Side-chain changes in a nanobody against a Bacillales CBS domain-containing protein

The starting design is a 125-residue nanobody modelled against a CBS domain-containing protein from Bacillales. Every structure and binding outcome here is a prediction, with no measurement behind it.

Target sequence: MQAYEIMINQVYKVKENDTVRSVIEKFIEHGISGLPVVNDRNEIVAYISDGDIMRYIGKTKDIVVDSFYYINVIKGEEFEERVEQILDLNVMKISKNKVIKVAWNAEIEKIAGILGKKQIKKLPVERNGVLVGIISRGDVIRNIFKSIL

Starting nanobody: EVQLLESGGGLVQPGGSLRLSCAASGRGADFEFMGWFRQAPGKGREFVATIERYSGRTYYGDSVKGRFTISRDNSKNTAYLQMNSLRAEDTAVYYCAAALAILTIVDDEEDYDYWGQGTQVTVSS

Modelled complex:
């Protein structure tokens, strides 16, 4: 049993020039918590999750700015300001560029091994560098165990 | 269990060459990447080179680019590192490493799932 047989073909995605607004709209509209970021060739260049959004709006750290003659501390933005500002932020500003994926013909045993070794919720599927699907832990469980329960 | 067995290390003069091999065996040895990291005494592991399974695309650390060539024989599940124009700073233990998944960032040792025991390469007059 291979990746293309178990994957979700209707993959919601955003482009590297899109804003976080587009990501949040898709999360809300489709009830999803993460999606791949692609270039104009539909190649995966990053991944963005609801956790990346939470890290941005939940941070409170002041910024220390070192100039040639003195050190300045810039007080961090208020939570409400971060919530408003994130919507217009380019998606690549907060997305993770380290993406772990599988080939379209990867065997289910390998897919389970990756999901078990890595703490990742979704595993993008590619064919010749191009995004073709996505696999969740639930997809793997259903396809392995449904026939034997 | 998956095993990675390195061979080809040894002592060589500056300007010389060595060829490392890494043979993978065992169930689940279905790697998308095979490559090398190295560790000199008192230093952390440094990325050397890696190669994709089917595309054959290669990646090199800046310190070895142009001098080292990585290749792979998928039928033997073996990777090779041709090291030319060797220098004293190339002296290190060389570790074969393999990753199950397709990676967008290839030089992070944390993303490599299996490791060999290492082979010593010494470049000395």
């Amino acid at each position: 049993m291979q990746a293309y047989e178990i994957m979700i073909n209707q993959v919601y995605k955003v482009k590297e020039n899109d804003t976080v607004r587009s990501v949040i709209e898709k999360f809300i509209e489709h009830g999803i918590s993460g999606l791949p970021v692609v270039n104009d060739r539909n190649e995966i260049v990053a991944y963005i999750s609801d956790g990346d959004i939470m890290r941005y709006i939940g941070k409170t750290k002041d910024i220390v700015v070192d100039s040639f003659y003195y050190i300045n501390v810039i007080k961090g933005e208020e939570f409400e300001e971060r919530v408003e500002q994130i919507l217009d932020l380019n998606v690549m500003k907060i997305s993770k560029n380290k993406v772990i994926k599988v080939a379209w013909n990867a065997e289910i045993e390998k897919i389970a091994g990756i999901l078990g070794k890595k703490q990742i919720k979704k595993l993008p599927v590619e064919r010749n560098g191009v995004l073709v699907g996505i696999i969740s832990r639930g997809d793997v469980i259903r396809n392995i165990f449904k026939s034997i329960l | 269990e998956v095993q990675l067995l390195e061979s080809g290390g040894g002592l060589v003069q500056p300007g010389g060459s060595l060829r490392l091999s890494c043979a993978a065996s065992g169930r689940g040895a279905d790697f998308e990447f095979m490559g090398w990291f190295r560790q000199a005494p008192g230093k952390g592991r440094e990325f050397v080179a890696t190669i994709e399974r089917y595309s054959g695309r290669t990646y090199y650390g800046d310190s070895v680019k142009g001098r080292f060539t990585i290749s792979r024989d998928n039928s033997k599940n073996t990777a090779y590192l041709q090291m030319n124009s060797l220098r004293a700073e190339d002296t290190a233990v060389y570790y074969c490493a393999a990753a199950l998944a397709i990676l967008t960032i290839v030089d992070d040792e944390e993303d490599y799932d299996y490791w060999g025991q290492g082979t010593q390469v010494t470049v000395s007059s």

Numbering runs sequentially along each chain, without an antibody scheme. Target residues are marked as such, and all others belong to the binder.

CDR3 makes most of the contacts. I102 and T104 form backbone-to-backbone hydrogen bonds with target K101 and V99, while L100 and A101 rest on the helix carrying target I114. D108 and D111 form salt bridges with target K98, and D113 with target K118. In CDR1, D30 and E32 pair with target K110, and R27 with target E109.

Trial 1. The changes are I102->L and L103->P. I102 packs against target K101, V102, A103 and E126, whereas L103 only grazes target V99 and I100. With both, the binder is predicted to grip the target worse than the starting design does. The new residues keep the same contacts, but D30 stops packing against target K110 and E52 approaches the like-charged target E126. Proline may also strain the loop, though neither change is tested alone.

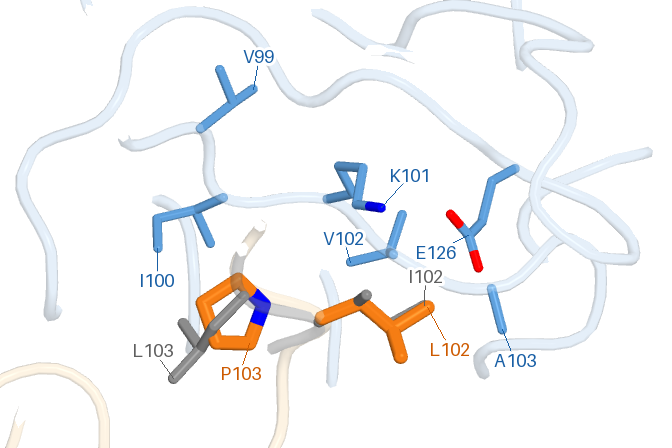
I102->L and L103->P beside target V99 to A103 and E126, with old side chains gray, new ones orange and target residues blue. In every panel, a dashed line is a polar contact in that particular model; the discussion ignores those that don't recur across predictions.

Trial 2. D108->W replaces an aspartate paired with target K98. The variant is predicted to engage the target far less tightly than the best design so far, and has no reliable pose. Tryptophan cannot form the salt bridge, and its bulk may add to the cost.

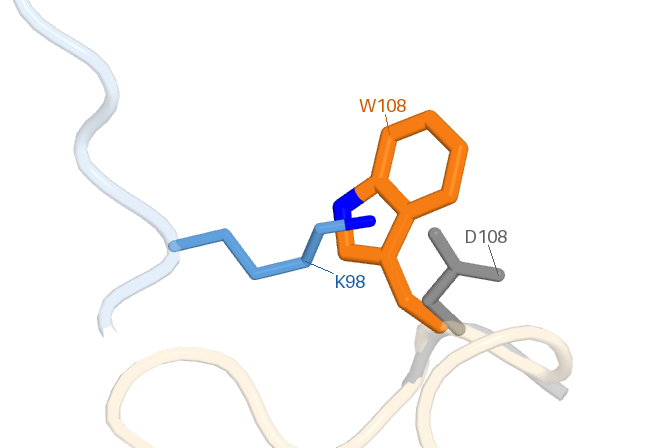
D108->W beside target K98.

Trial 3. L100->W accompanies T104->F. L100 packs against target I114 and K117 and makes a backbone hydrogen bond with target K110; T104 hydrogen-bonds to the backbone of target N97 and V99. Predicted recognition is much poorer, with no dependable placement. Either ring could crowd the interface, and phenylalanine lacks threonine's hydrogen-bonding hydroxyl.

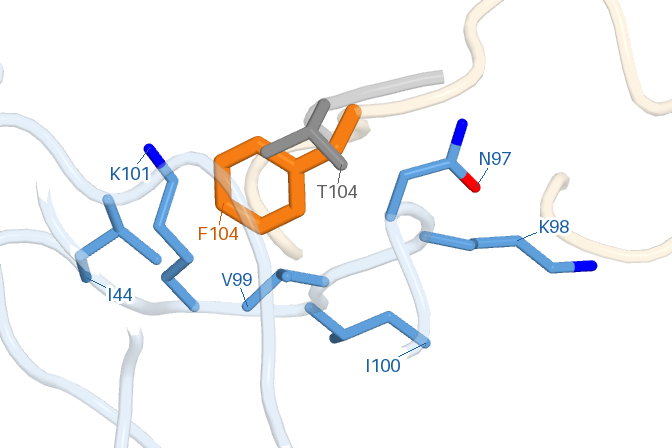
T104->F, overlaid on the earlier pose, with target I44 and N97 to K101.

Trial 4. L100->R alone alters the leucine lying against target I114 and K117. This binder is expected to bind far more weakly than the best design so far, and its position is uncertain. Leucine probably fits the hydrocarbon surface here, whereas arginine brings length and positive charge between target K110 and K117.

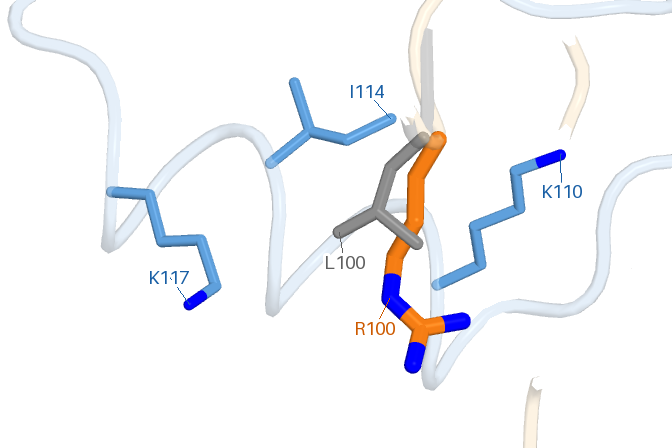
L100->R, overlaid on the earlier pose, with target K110, I114 and K117.

Trial 5. D111->H is combined with Y114->R. D111 packs and pairs with target K98, and Y114 just brushes target K117. The modelled grip is far worse, and no convincing complex emerges. Removing an acid and adding a base both plausibly work against a lysine-rich surface.

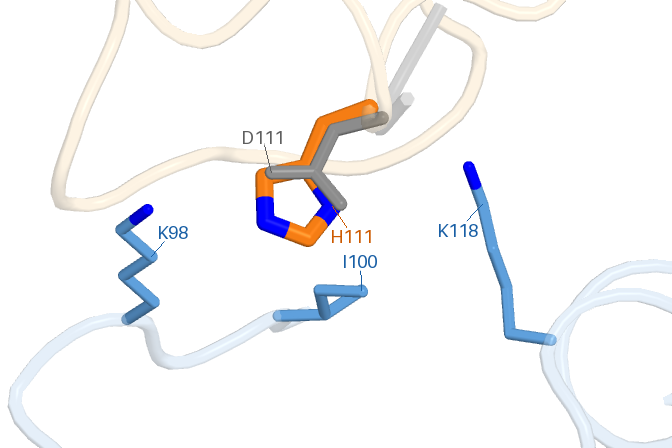
D111->H with target K98, I100 and K118.

Trial 6. The changes are L100->Y, I102->E and I105->W. The old residues pack, respectively, on the target helix, the target strand around V102, and target N97 and K98. The variant is predicted to engage much less tightly than the best design so far, without a settled pose. Extra bulk or a poorly solvated glutamate could be responsible.

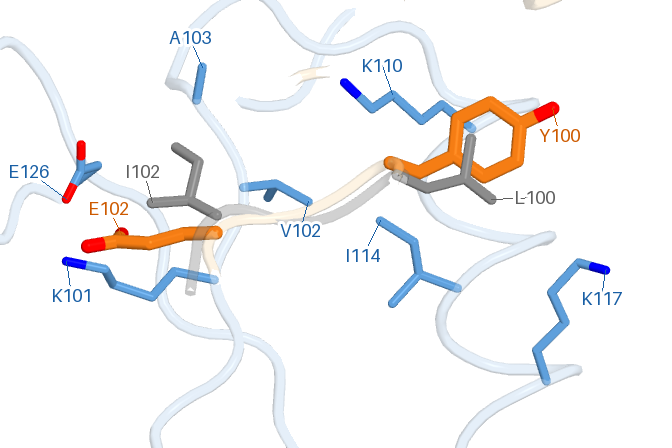
I102->E and L100->Y, overlaid on the earlier pose, with target K101 to A103, K110, I114, K117 and E126.

Trial 7. I105->T alters a residue resting against target N97 and K98. Predicted recognition is about the same, and the starting design is retained. Threonine still packs against target K98 but no longer against target N97, and D30 loses its packing on target K110. A smaller branched side chain appears sufficient here.

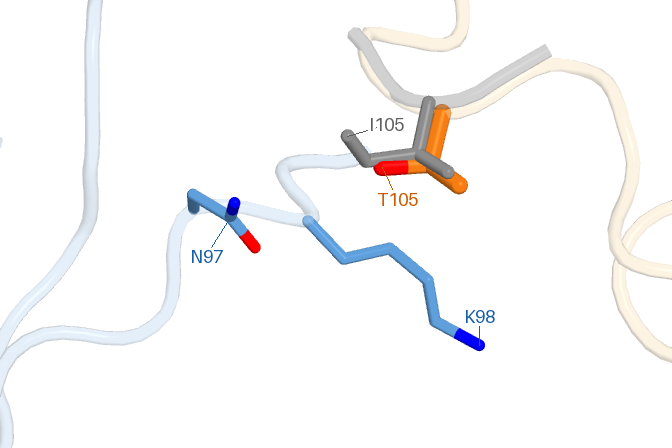
I105->T with target N97 and K98.

Trial 8. F33->M, V106->T and E110->K are made together. F33 and V106 have no persistent target contact, and E110 only skims target K118. This binder is predicted to bind more strongly and becomes the best design so far, carrying all three changes forward. The new residues remain equally peripheral. Elsewhere, Y54 gains packing on target A103 and a hydrogen bond to target N105, A101 loses its packing on target I114, and E52 nears target E126. The benefit may be indirect, through loop positioning, and cannot be assigned to one change.

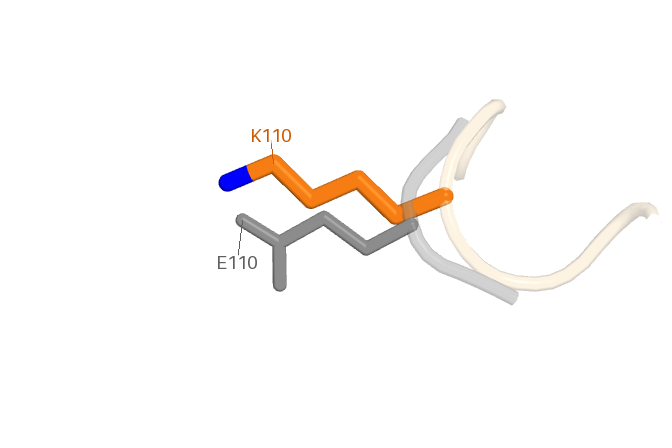
E110->K, with no target residue near enough to draw.

Trial 9. R53->Y is paired with L100->F. R53 lies near the like-charged target K110, and L100 now packs on target K110 and I114. The computed grip is far worse than that of the best design so far, with no trustworthy pose. Any relief of repulsion may be outweighed by a poor fit of either ring.

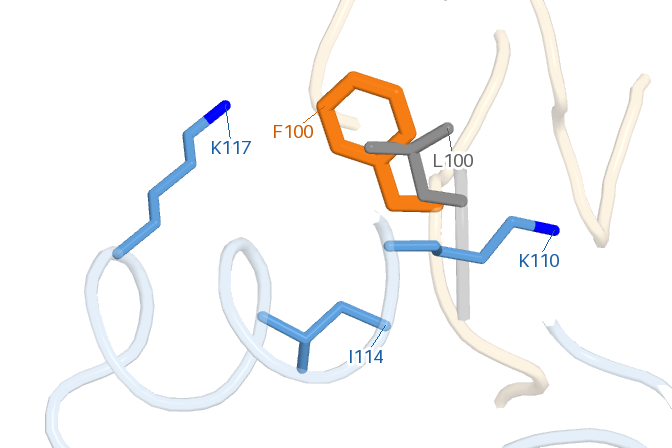
L100->F with target K110, I114 and K117.

Trial 10. The changes are E32->R, L100->Q and D111->Q. E32 pairs with target K110, L100 rests on the target helix, and D111 pairs with target K98 while making a backbone hydrogen bond with target K118. Engagement is predicted to be far looser, and the placement is unresolved. Two lysine partners and a hydrophobic side chain go at once, and any of these losses could matter.

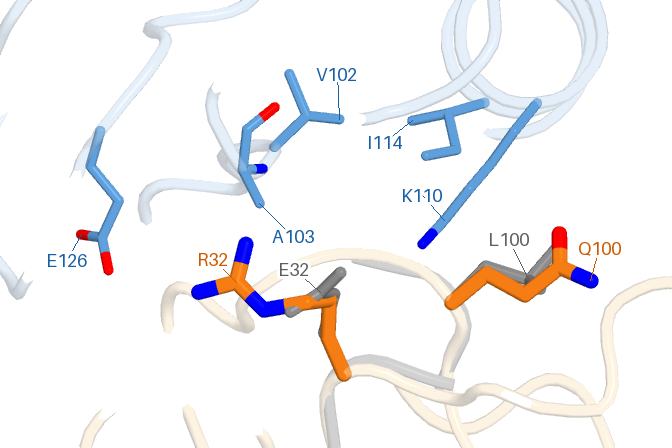
L100->Q and E32->R, overlaid on the earlier pose, with target V102, A103, K110, I114 and E126.

Trial 11. D30->S and D111->N replace aspartates paired with target K110 and K98, respectively. Modelled recognition is much poorer, with no reliable complex. Both replacements can hydrogen-bond, which suggests that polarity without charge is insufficient at one or both positions.

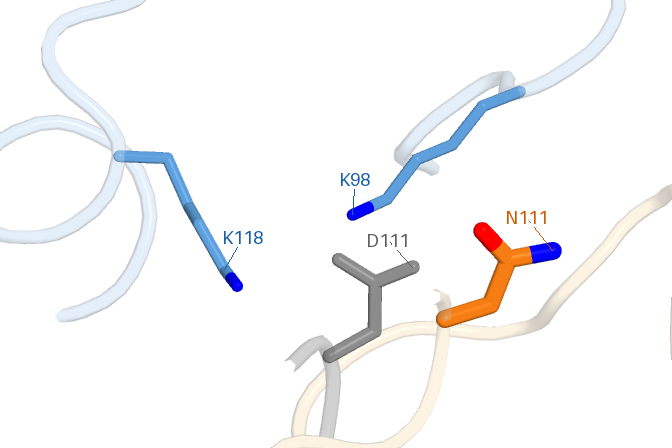
D111->N with target K98 and K118.

Trial 12. D30->A accompanies Y54->F. D30 packs and pairs with target K110; Y54 packs on target A103, W104 and N105 and hydrogen-bonds to the last. This binder is expected to bind far more weakly than the best design so far. A30 keeps only a backbone hydrogen bond with target K110, and F54 merely grazes target W104 and N105. L100 also loses its hydrogen bond, although A101 regains target I114. The missing carboxylate and hydroxyl are both plausible causes.

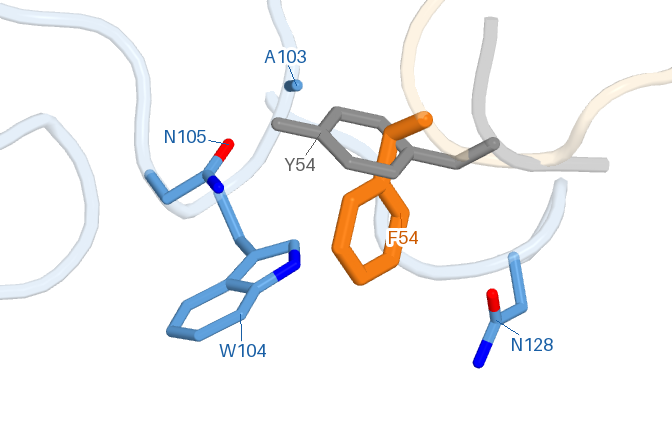
Y54->F with target A103, W104, N105 and N128.

Trial 13. A101->Q enlarges a residue in light contact with target I100, K101 and I114. The predicted grip is far worse. Glutamine packs on target I100, but D111 loses its hydrogen bond with target K118. A long polar side chain probably suits the space between the target's two isoleucines poorly.

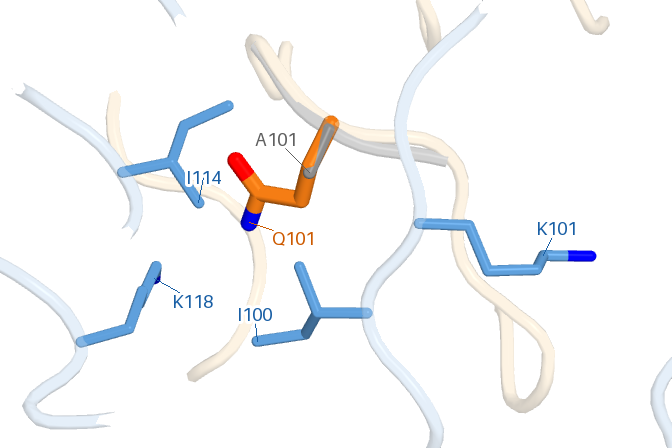
A101->Q with target I100, K101, I114 and K118.

Trial 14. D111->N alone alters the aspartate contacting target K98 and K118. The variant is predicted to engage much less tightly than the best design so far, and cannot be placed with confidence. Asparagine is nearly the same shape, so the lost charge is the likely cause. This change could by itself account for trial 11.

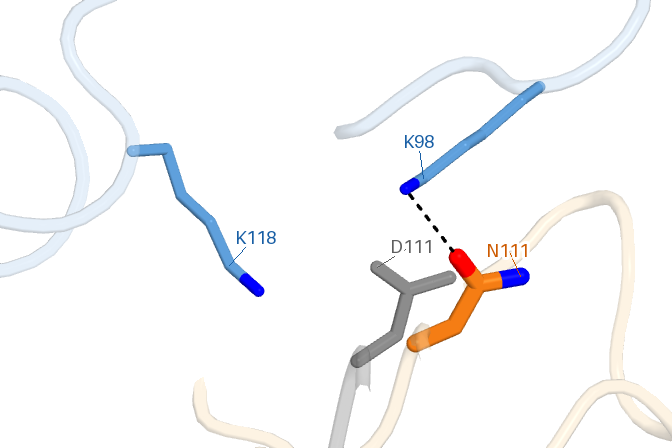
D111->N beside target K98 and K118.

Trial 15. A101->V is combined with I105->V. A101 lightly touches target I100, K101 and I114, and I105 packs on target N97 and K98. Predicted recognition is better, and both changes enter the best design so far. V101 packs on target I100 and I114, and V105 keeps the old contacts. L100 leaves target I114, D111 loses its hydrogen bond with target K118, and R57 nears the like-charged target K101. Valine plausibly fills a small hydrophobic gap at position 101, though its effect is not isolated.

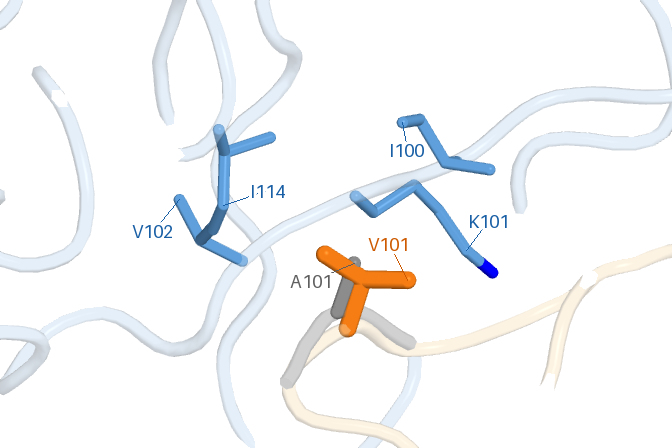
A101->V with target I100, K101, V102 and I114.

Trial 16. The changes are R57->K, I102->W and L103->V. R57 pairs with target E43 and hydrogen-bonds to the backbone of target G129; I102 lies along the target strand, and L103 is peripheral. This binder is predicted to bind far more weakly than the best design so far, with no credible pose. Tryptophan may obstruct the backbone pairing, or lysine may fail to reproduce arginine's contacts.

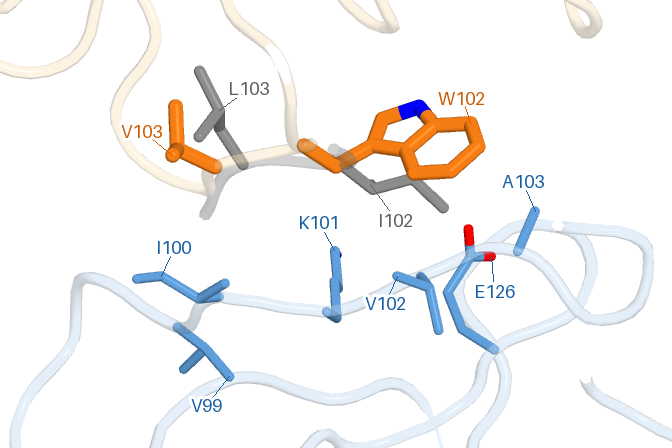
I102->W and L103->V with target V99 to A103 and E126.

Trial 17. L100->V and V101->L exchange neighboring side chains that pack, respectively, on target K110 and on target I100 and I114. The modelled grip is far worse, and the pose is uncertain. Composition is unchanged, so the shape at each position probably matters beyond hydrophobicity.

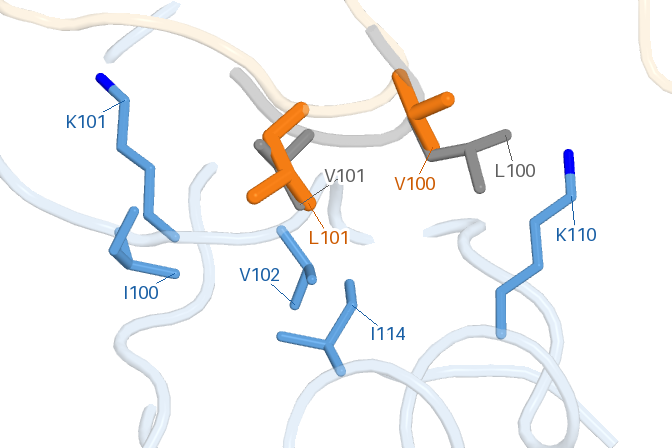
V101->L and L100->V with target I100, K101, V102, K110 and I114.

Trial 18. S55->T adds a methyl group to a CDR2 residue that skims target G129. The variant is predicted to engage more tightly than the best design so far, and the change is kept. Threonine lightly touches target E126, N128 and G129, and R27 recovers the salt bridge with target E109 seen at the start. A closer fit may help, but such light contacts do not fully explain the gain.

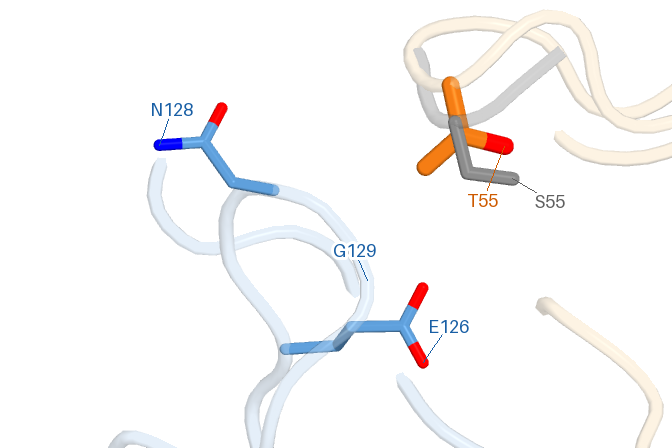
S55->T with target E126, N128 and G129.

The best design overall carries F33->M, S55->T, A101->V, I105->V, V106->T and E110->K. It is predicted to bind far better than the starting design, with a confidently modelled interface.

Final nanobody: EVQLLESGGGLVQPGGSLRLSCAASGRGADFEMMGWFRQAPGKGREFVATIERYTGRTYYGDSVKGRFTISRDNSKNTAYLQMNSLRAEDTAVYYCAAALVILTVTDDEKDYDYWGQGTQVTVSS

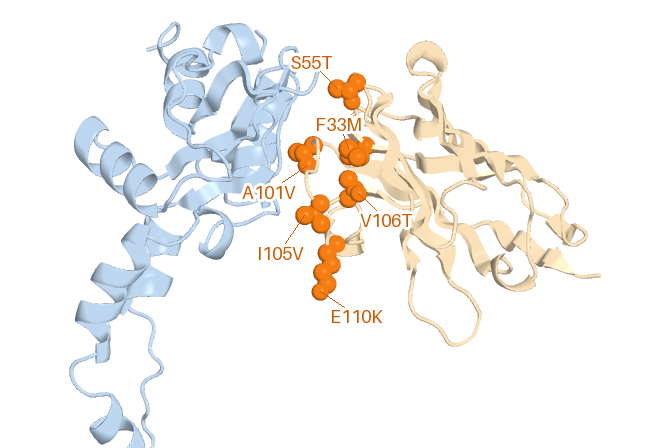
The final complex, with the target pale blue, the binder pale orange and side chains that differ from the start as orange spheres.

The predictions favor acidic side chains facing this target's lysines. The evidence is clearest for D108 and D111 at target K98; D30 and E32 at target K110 are changed only in combinations, and D113 at target K118 is untested. They also favor closely fitted aliphatic residues in CDR3: leucine at 100, valine at 101 against target I100 and I114, and isoleucine at 102, which with T104 pairs with the target backbone. Position 105 accepts isoleucine, valine or threonine. In CDR2, the favored arrangement has Y54 hydrogen-bonding to target N105, threonine at 55, and R57 pairing with target E43 and E126. The predictions argue against neutralizing the acids, replacing L100, placing a long polar residue at 101, or adding aromatic bulk along the CDR3 contact surface.